# A nanobody against a bacterial VOC domain protein, mutation by mutation

The surface covered by this nanobody ran from one face of a helix, across a strand, and into a loop bearing two phenylalanines. It belonged to a VOC domain-containing protein from Pseudomonadota.

Target sequence: MEADEKINYLELPAKDLAAIKRFYQDAFDWQFVDYGDEYCAFNDGAINGGFYQADIRSSYQSGGALIVLYSKQLEQTAAKVLNHGGTIVKAIFTFPGGRRFHFSDPNGNELAVWSDK

Starting nanobody: DVQLVESGGGLVQAGGSLRLSCAASGFTLSDYMMYWGRQAPGKGREWVSGIITEDDIIAYASSVKGRFTISRDNAKNTLYLQMNNLKPEDTALYYCVKDEEVSEEDYNEENDGFYWGQGTQVTVSS

Predicted complex (target, then binder):
């Protein structure tokens, strides 16, 4: 049962859908379903989303919404990002509620991961 | 004062090996995420390898996996990169990199939270 008027779905661009699926499957265990050659849907266990084929990227610096994942082991998540073809674009920093880093997926989309640990 | 001093670069033929060293001072190397990065001529900086604090969790870029080995010697406060089976595309300035773990108020567009050494040049001839 969908929650009325709540955030329900996330969309991100990718130039190479196969590469982006491999990254999120391998690093974060996201599940994917293809809808033709130019779109794939995902579920991360908490929310649905999709990647649409386009030669653009989502940028936090340009005012795009920042998707932030939670991790109980922030450094291990950073290593998984690196091991599967992502890059760390902002090092781990502290704030009153915890710690966070930002990464770029293989398409150049910027996301973040935070932890209270 | 934090310092990172890289050494061990040089000219080597394809298929050869080099071992890079990074002498760290002003902090305990094992308390921080540490990395090797590189910058090839005319290209942006890229990550090569990282080693995570306390648990020795190790990451490698796909282009170097199986050929490069990151390690550290905590007694000497030194980070290493063993590079085997070198290829011309490995030619770059190689940097030792420390995660600073800065506070949010010190973060800005020009401070990405990494401290980079001065680098050591690796040149691989065909």
């Amino acid at each position: 049962m969908e929650a009325d008027e709540k955030i329900n779905y996330l969309e991100l661009p990718a130039k190479d859908l196969a590469a982006i699926k491999r990254f999120y499957q391998d690093a974060f265990d996201w599940q994917f379903v293809d809808y033709g050659d130019e779109y794939c849907a995902f579920n991360d266990g908490a929310i649905n989303g999709g990647f649409y084929q386009a030669d653009i990227r989502s940028s936090y610096q340009s005012g795009g919404a920042l998707i932030v994942l939670y991790s109980k082991q922030l450094e291990q998540t950073a290593a998984k990002v690196l091991n599967h073809g992502g890059t760390i674009v902002k090092a781990i920093f502290t704030f009153p509620g915890g710690r966070r880093f930002h990464f770029s997926d293989p398409n150049g989309n910027e996301l973040a991961v935070w932890s209270d640990k | 004062d934090v310092q990172l001093v890289e050494s061990g670069g040089g000219l080597v033929q394809a298929g050869g090996s080099l071992r890079l060293s990074c002498a760290a001072s002003g902090f305990t190397l094992s308390d921080y995420m540490m990395y090797w990065g590189r910058q090839a001529p005319g290209k942006g900086r890229e990550w090569v390898s990282g080693i995570i604090t306390e648990d020795d969790i190790i990451a490698y870029a796909s282009s170097v996996k199986g050929r490069f080995t990151i390690s550290r010697d905590n007694a000497k406060n030194t980070l290493y990169l063993q590079m085997n089976n070198l290829k011309p595309e490995d030619t770059a300035l190689y940097y030792c990199v420390k995660d600073e773990e800065v506070s949010e108020e010190d973060y800005n567009e020009e401070n990405d939270g990494f401290y980079w050494g001065q680098g050591t040049q690796v040149t691989v001839s065909s």

Every structure and binding outcome here was predicted by computer, and none was measured. Numbering is sequential along each chain and follows no antibody scheme.

At the start, CDR1, CDR2 and nearby framework residues covered the target helix from E75 to N83, with the binder's Y35, W47 and A59 gathered around target L82. CDR3 followed the target's strand and loop from I88 to F95, mixing side-chain contacts with backbone hydrogen bonds. Each round began from the best design so far, the current lead.

## Round 1: V102->W

The computed result for V102->W was much weaker binding. In CDR3, V102 had shared a backbone hydrogen bond with target T94. The tryptophan variant could not be placed reliably, so no contacts explained why the larger side chain fared badly in this background. The starting design remained the lead.

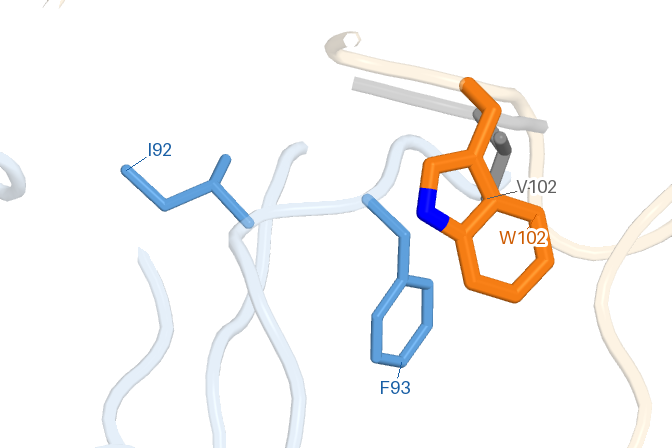
V102->W beside target I92 and F93, with the old side chain gray, the new one orange and target residues blue. Each close-up shows one of several predicted models, with close polar atoms joined by dashes; the description keeps to bonds found in a majority of the models.

## Round 2: Y107->D/D112->M/F114->W

According to the model, Y107->D/D112->M/F114->W probably lowered affinity sharply. Within CDR3, Y107 had rested against target K90 and F93, D112 had paired its backbone with target A91, and F114 had covered target I88, K90 and A91. No dependable complex emerged, and the loss could not be assigned to any one mutation. All three were dropped.

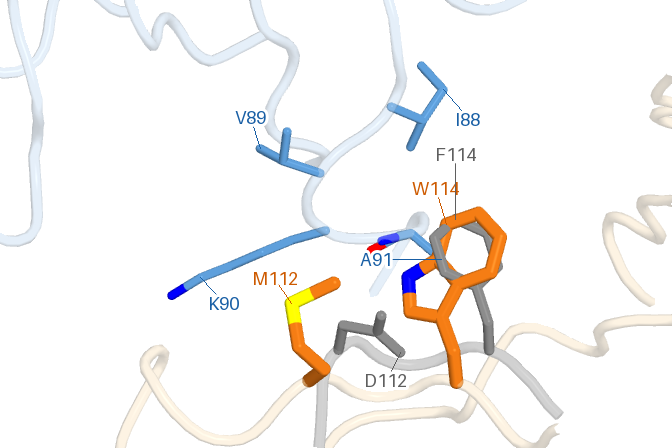
F114->W and D112->M near target I88, V89, K90 and A91.

## Round 3: Y107->D

Compared with the current lead, the binder carrying Y107->D alone showed a large loss of predicted affinity. Its position on the target was uncertain, but a short carboxylate would plausibly be a poor substitute for a ring lying against target F93 and K90, even with the lysine's positive charge nearby. The tyrosine stayed.

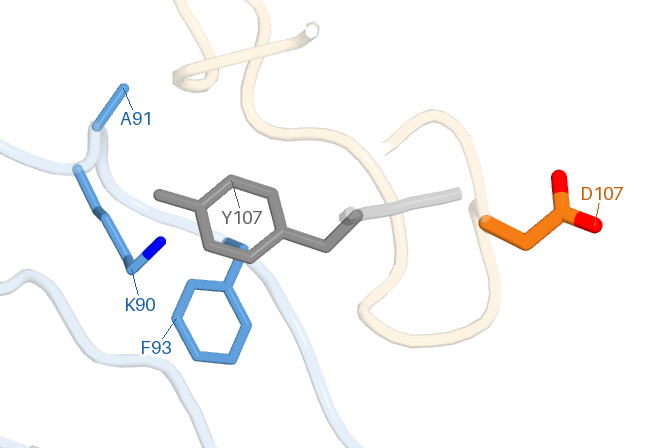
Y107->D laid onto the earlier design's pose, with target K90, A91 and F93.

## Round 4: D99->L

Weaker binding was computed for D99->L. The CDR3 aspartate had hydrogen-bonded to the backbone of target I92, which a leucine side chain cannot do. Leaving that backbone without a polar partner may have been the cost, although the variant gave no trustworthy structure to check. The lead was unchanged.

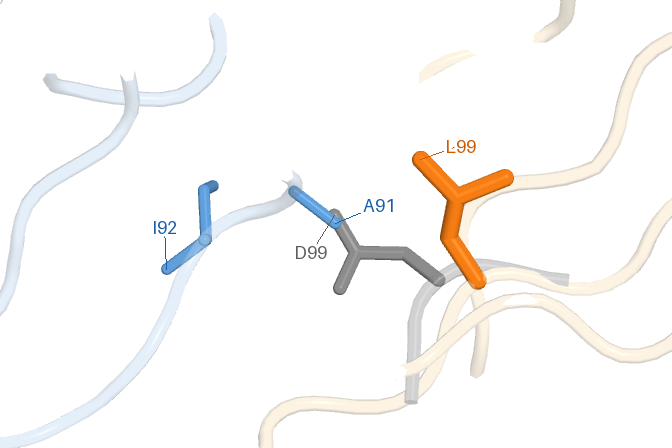
D99->L next to target A91 and I92.

## Round 5: I52->L/V102->W/E104->M

The model indicated that I52->L/V102->W/E104->M probably raised affinity, and this variant became the current lead. W102 kept the backbone bond to target T94, spread across target K90, A91, I92 and F93, and added hydrogen bonds to the backbone of A91 and I92. M104 preserved the glutamate's backbone bond to target T94 and its contacts with F93 and F95, offering those rings a more hydrophobic neighbour. In CDR2, L52 touched target A79, where isoleucine had also reached E75.

Other CDR3 contacts shifted too. Y107 reached target H102, and the backbones of N108 and E109 bonded to target K90. D99 lost its bond to target I92, while E101 lost both a salt bridge to target R99 and an unfavourable approach to target E75. Since V102->W alone had fared badly, the tryptophan apparently depended on one or both accompanying mutations.

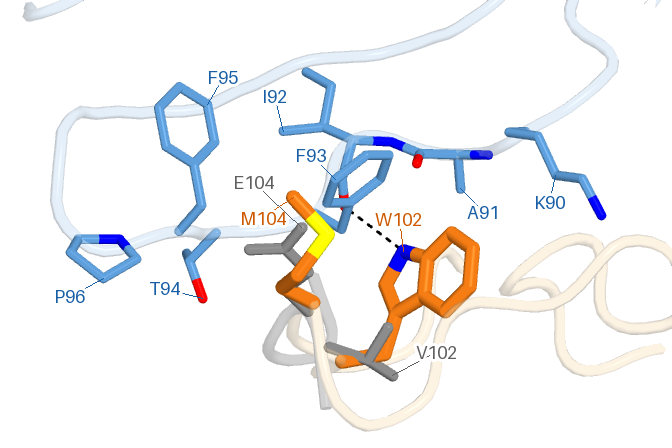
V102->W and E104->M along the target segment from K90 to P96.

## Round 6: G113->L

Relative to the current lead, G113->L brought a steep drop in predicted affinity and was discarded. This CDR3 glycine had only grazed target A91, but it sat between two contacting binder residues, D112 and F114. The variant's binding mode was unresolved; the loop may have needed glycine's small size or backbone freedom.

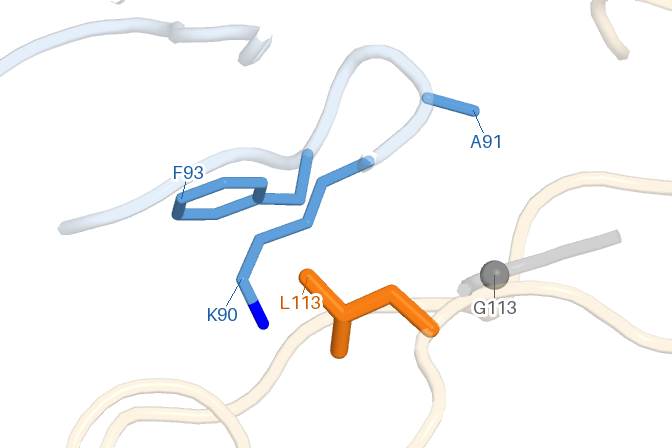
G113->L near target K90, A91 and F93.

## Round 7: L52->F/D112->N/G113->S

For L52->F/D112->N/G113->S, the calculation gave far weaker binding. L52 had touched target A79, while D112 had paired with the backbone of target A91 and G113 had skimmed the same residue. With no reliable new arrangement, crowding at the helix could not be told apart from a disturbed CDR3. None of the mutations was kept.

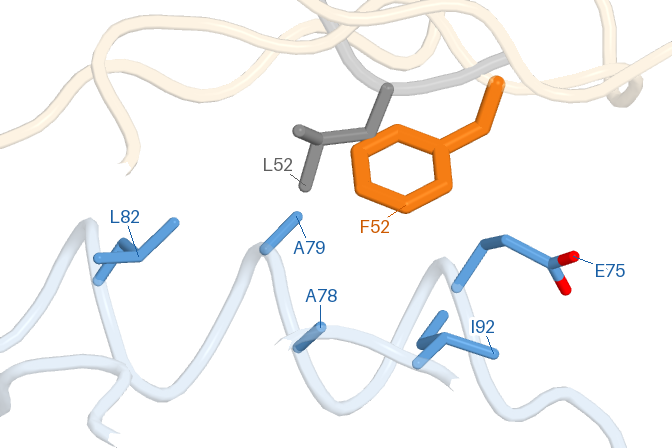
L52->F among target E75, A78, A79, L82 and I92.

## Round 8: D99->E

By the model's estimate, D99->E probably improved affinity, and it was carried forward. In the lead, D99 had made only glancing contact with target A91 and I92. Glutamate settled against A91 and restored the hydrogen bond to the I92 backbone, although the binder's W102 no longer leaned on I92. The extra methylene seemed to bring the same polar group back within reach.

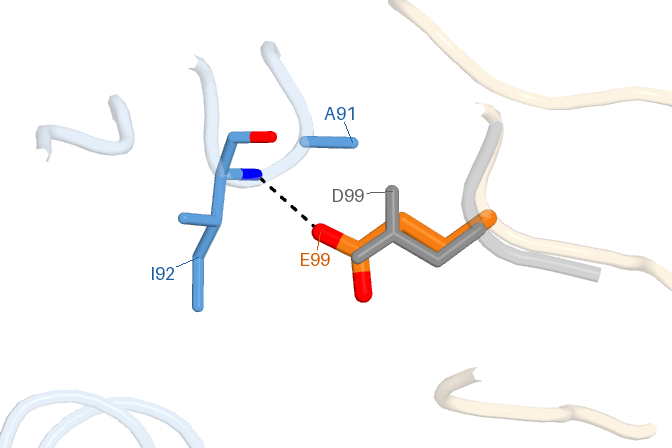
D99->E beside target A91 and I92.

## Round 9: L52->K

Against the current lead, the L52->K binder showed a large fall in predicted affinity, so leucine was retained. In the lead's structure, L52 had contacted target E75 and A79. Lysine might have paired with that glutamate, but no convincing complex formed. Placing a charge against the helix perhaps cost more than such a pair could repay.

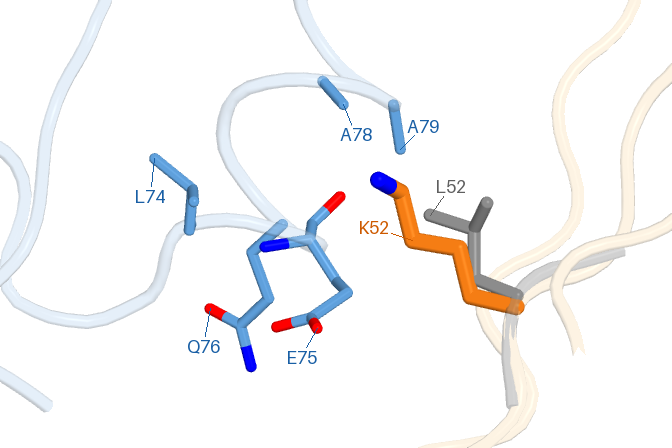
L52->K laid onto the earlier design's pose, with target L74, E75, Q76, A78 and A79.

## Round 10: M33->A

Tighter binding was computed for M33->A, which joined the current lead. This CDR1 methionine had touched target E75 and A78 at the start, and by now lay against target I92. Alanine made no persistent contact, so the contacts did not explain the gain. Removing bulk may have let neighbouring residues settle better.

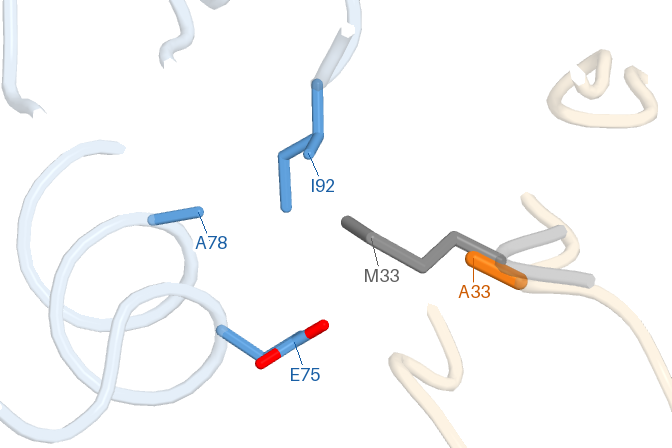
M33->A near target E75, A78 and I92.

## Round 11: A33->Y

In the model, A33->Y probably reduced affinity by a wide margin. Where alanine had stood clear of the target, tyrosine lay against target E75 and hydrogen-bonded to it. Added contacts thus did not guarantee a better design, and the result fitted the idea that this position preferred little bulk. Alanine stayed.

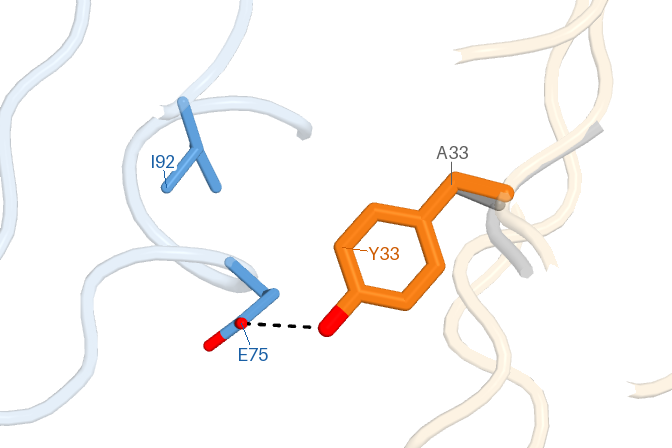
A33->Y beside target E75 and I92.

## Round 12: Y35->R

Set beside the current lead, the binder with Y35->R lost a great deal of predicted affinity and was not pursued. The CDR1 tyrosine had formed part of the cluster around target L82. The arginine variant could not be positioned with any certainty, but a flexible, charged side chain was presumably a poor cover for a leucine.

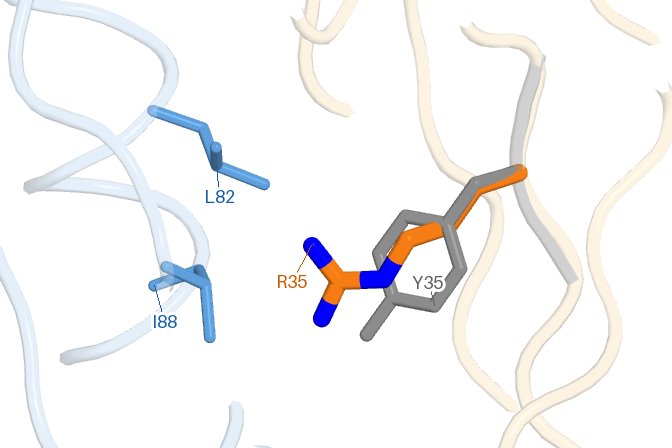
Y35->R laid onto the earlier design's pose, with target L82 and I88.

## Round 13: E99->F/W102->V/E109->P

The prediction for E99->F/W102->V/E109->P was much weaker binding, and the lead stood. E99 had contacted target A91, E109 had contacted target Q61, and W102 had engaged the target from K90 to T94. Removing the tryptophan's broad surface was a plausible cause, but so were the loss of polarity at 99 and a proline constraining CDR3. No dependable structure was available to separate them.

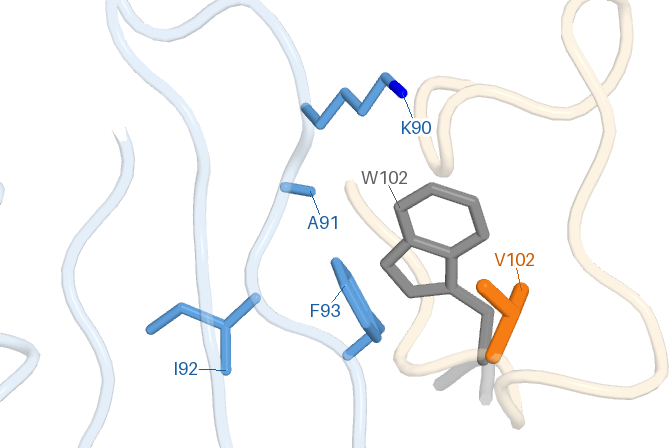
W102->V beside target K90, A91, I92 and F93.

## Round 14: I57->V

The model suggested that I57->V probably left affinity about the same. In CDR2, isoleucine had touched target E75 and Q76, and the shorter valine kept only Q76. That extra contact with E75 therefore seemed to matter little. The current lead retained I57.

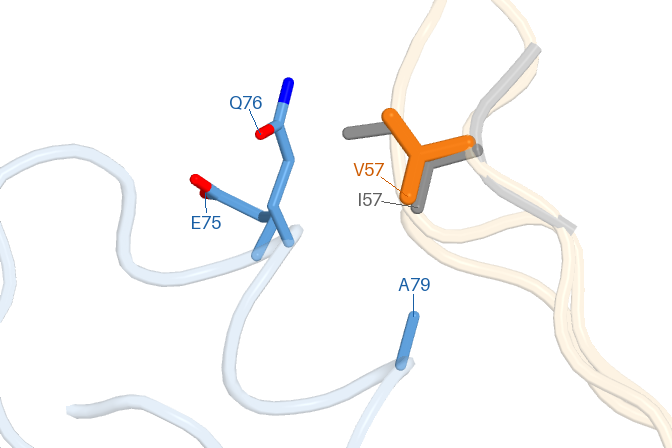
I57->V near target E75, Q76 and A79.

## Round 15: A59->R

Compared with the current lead, A59->R gave a major loss of predicted affinity and was set aside. The CDR2 alanine had fitted against target A79 and L82. The variant had no well-defined placement, and a long, charged side chain likely could not be accommodated so close to the helix.

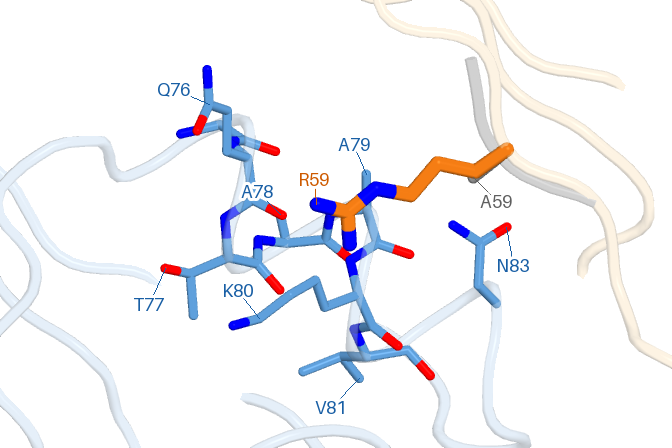
A59->R laid onto the earlier design's pose, with target E75 through V81 and N83.

## The final design

The best design was the lead from round 10, carrying M33->A/I52->L/D99->E/V102->W/E104->M. It was predicted to bind far better than the starting nanobody, and its interface was modelled with confidence.

Final nanobody: DVQLVESGGGLVQAGGSLRLSCAASGFTLSDYAMYWGRQAPGKGREWVSGILTEDDIIAYASSVKGRFTISRDNAKNTLYLQMNNLKPEDTALYYCVKEEEWSMEDYNEENDGFYWGQGTQVTVSS

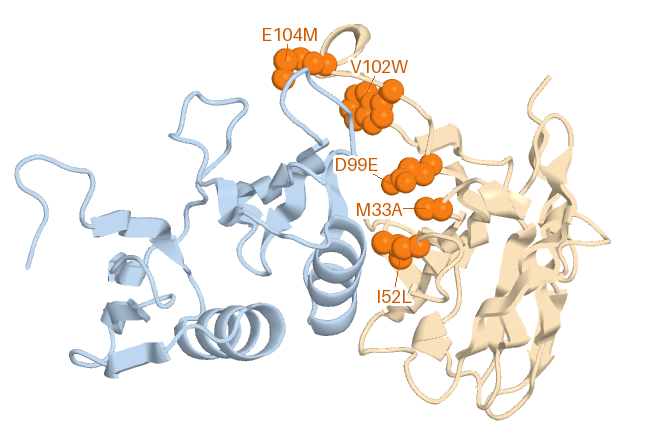
The whole final complex, with the target pale blue, the binder pale orange and side chains that differ from the start as orange spheres.

## What this target wants from a binder

Along the target's strand and loop, the predictions favoured backbone hydrogen bonds surrounded by large hydrophobic side chains. The binder's W102, M104 and Y107 gathered around target F93, and F114 covered target I88 and A91. Binder positions 102 and 104 paired with the backbone of target T94, and 112 with that of A91. Tryptophan at 102 was favoured in company with L52 and M104, but not alone. At 99, glutamate did best of the residues tried, although its hydrogen bond to target I92 did not persist in the final model.

On the helix, the predictions favoured a close, uncharged fit: aromatic Y35 and W47 with a small A59 around target L82, aliphatic residues at binder positions 52 and 57, and alanine at 33.

They argued against long, positively charged side chains at binder positions 35, 52 and 59, a bulky ring at 33, leucine at 99 or in place of G113, and aspartate in place of Y107.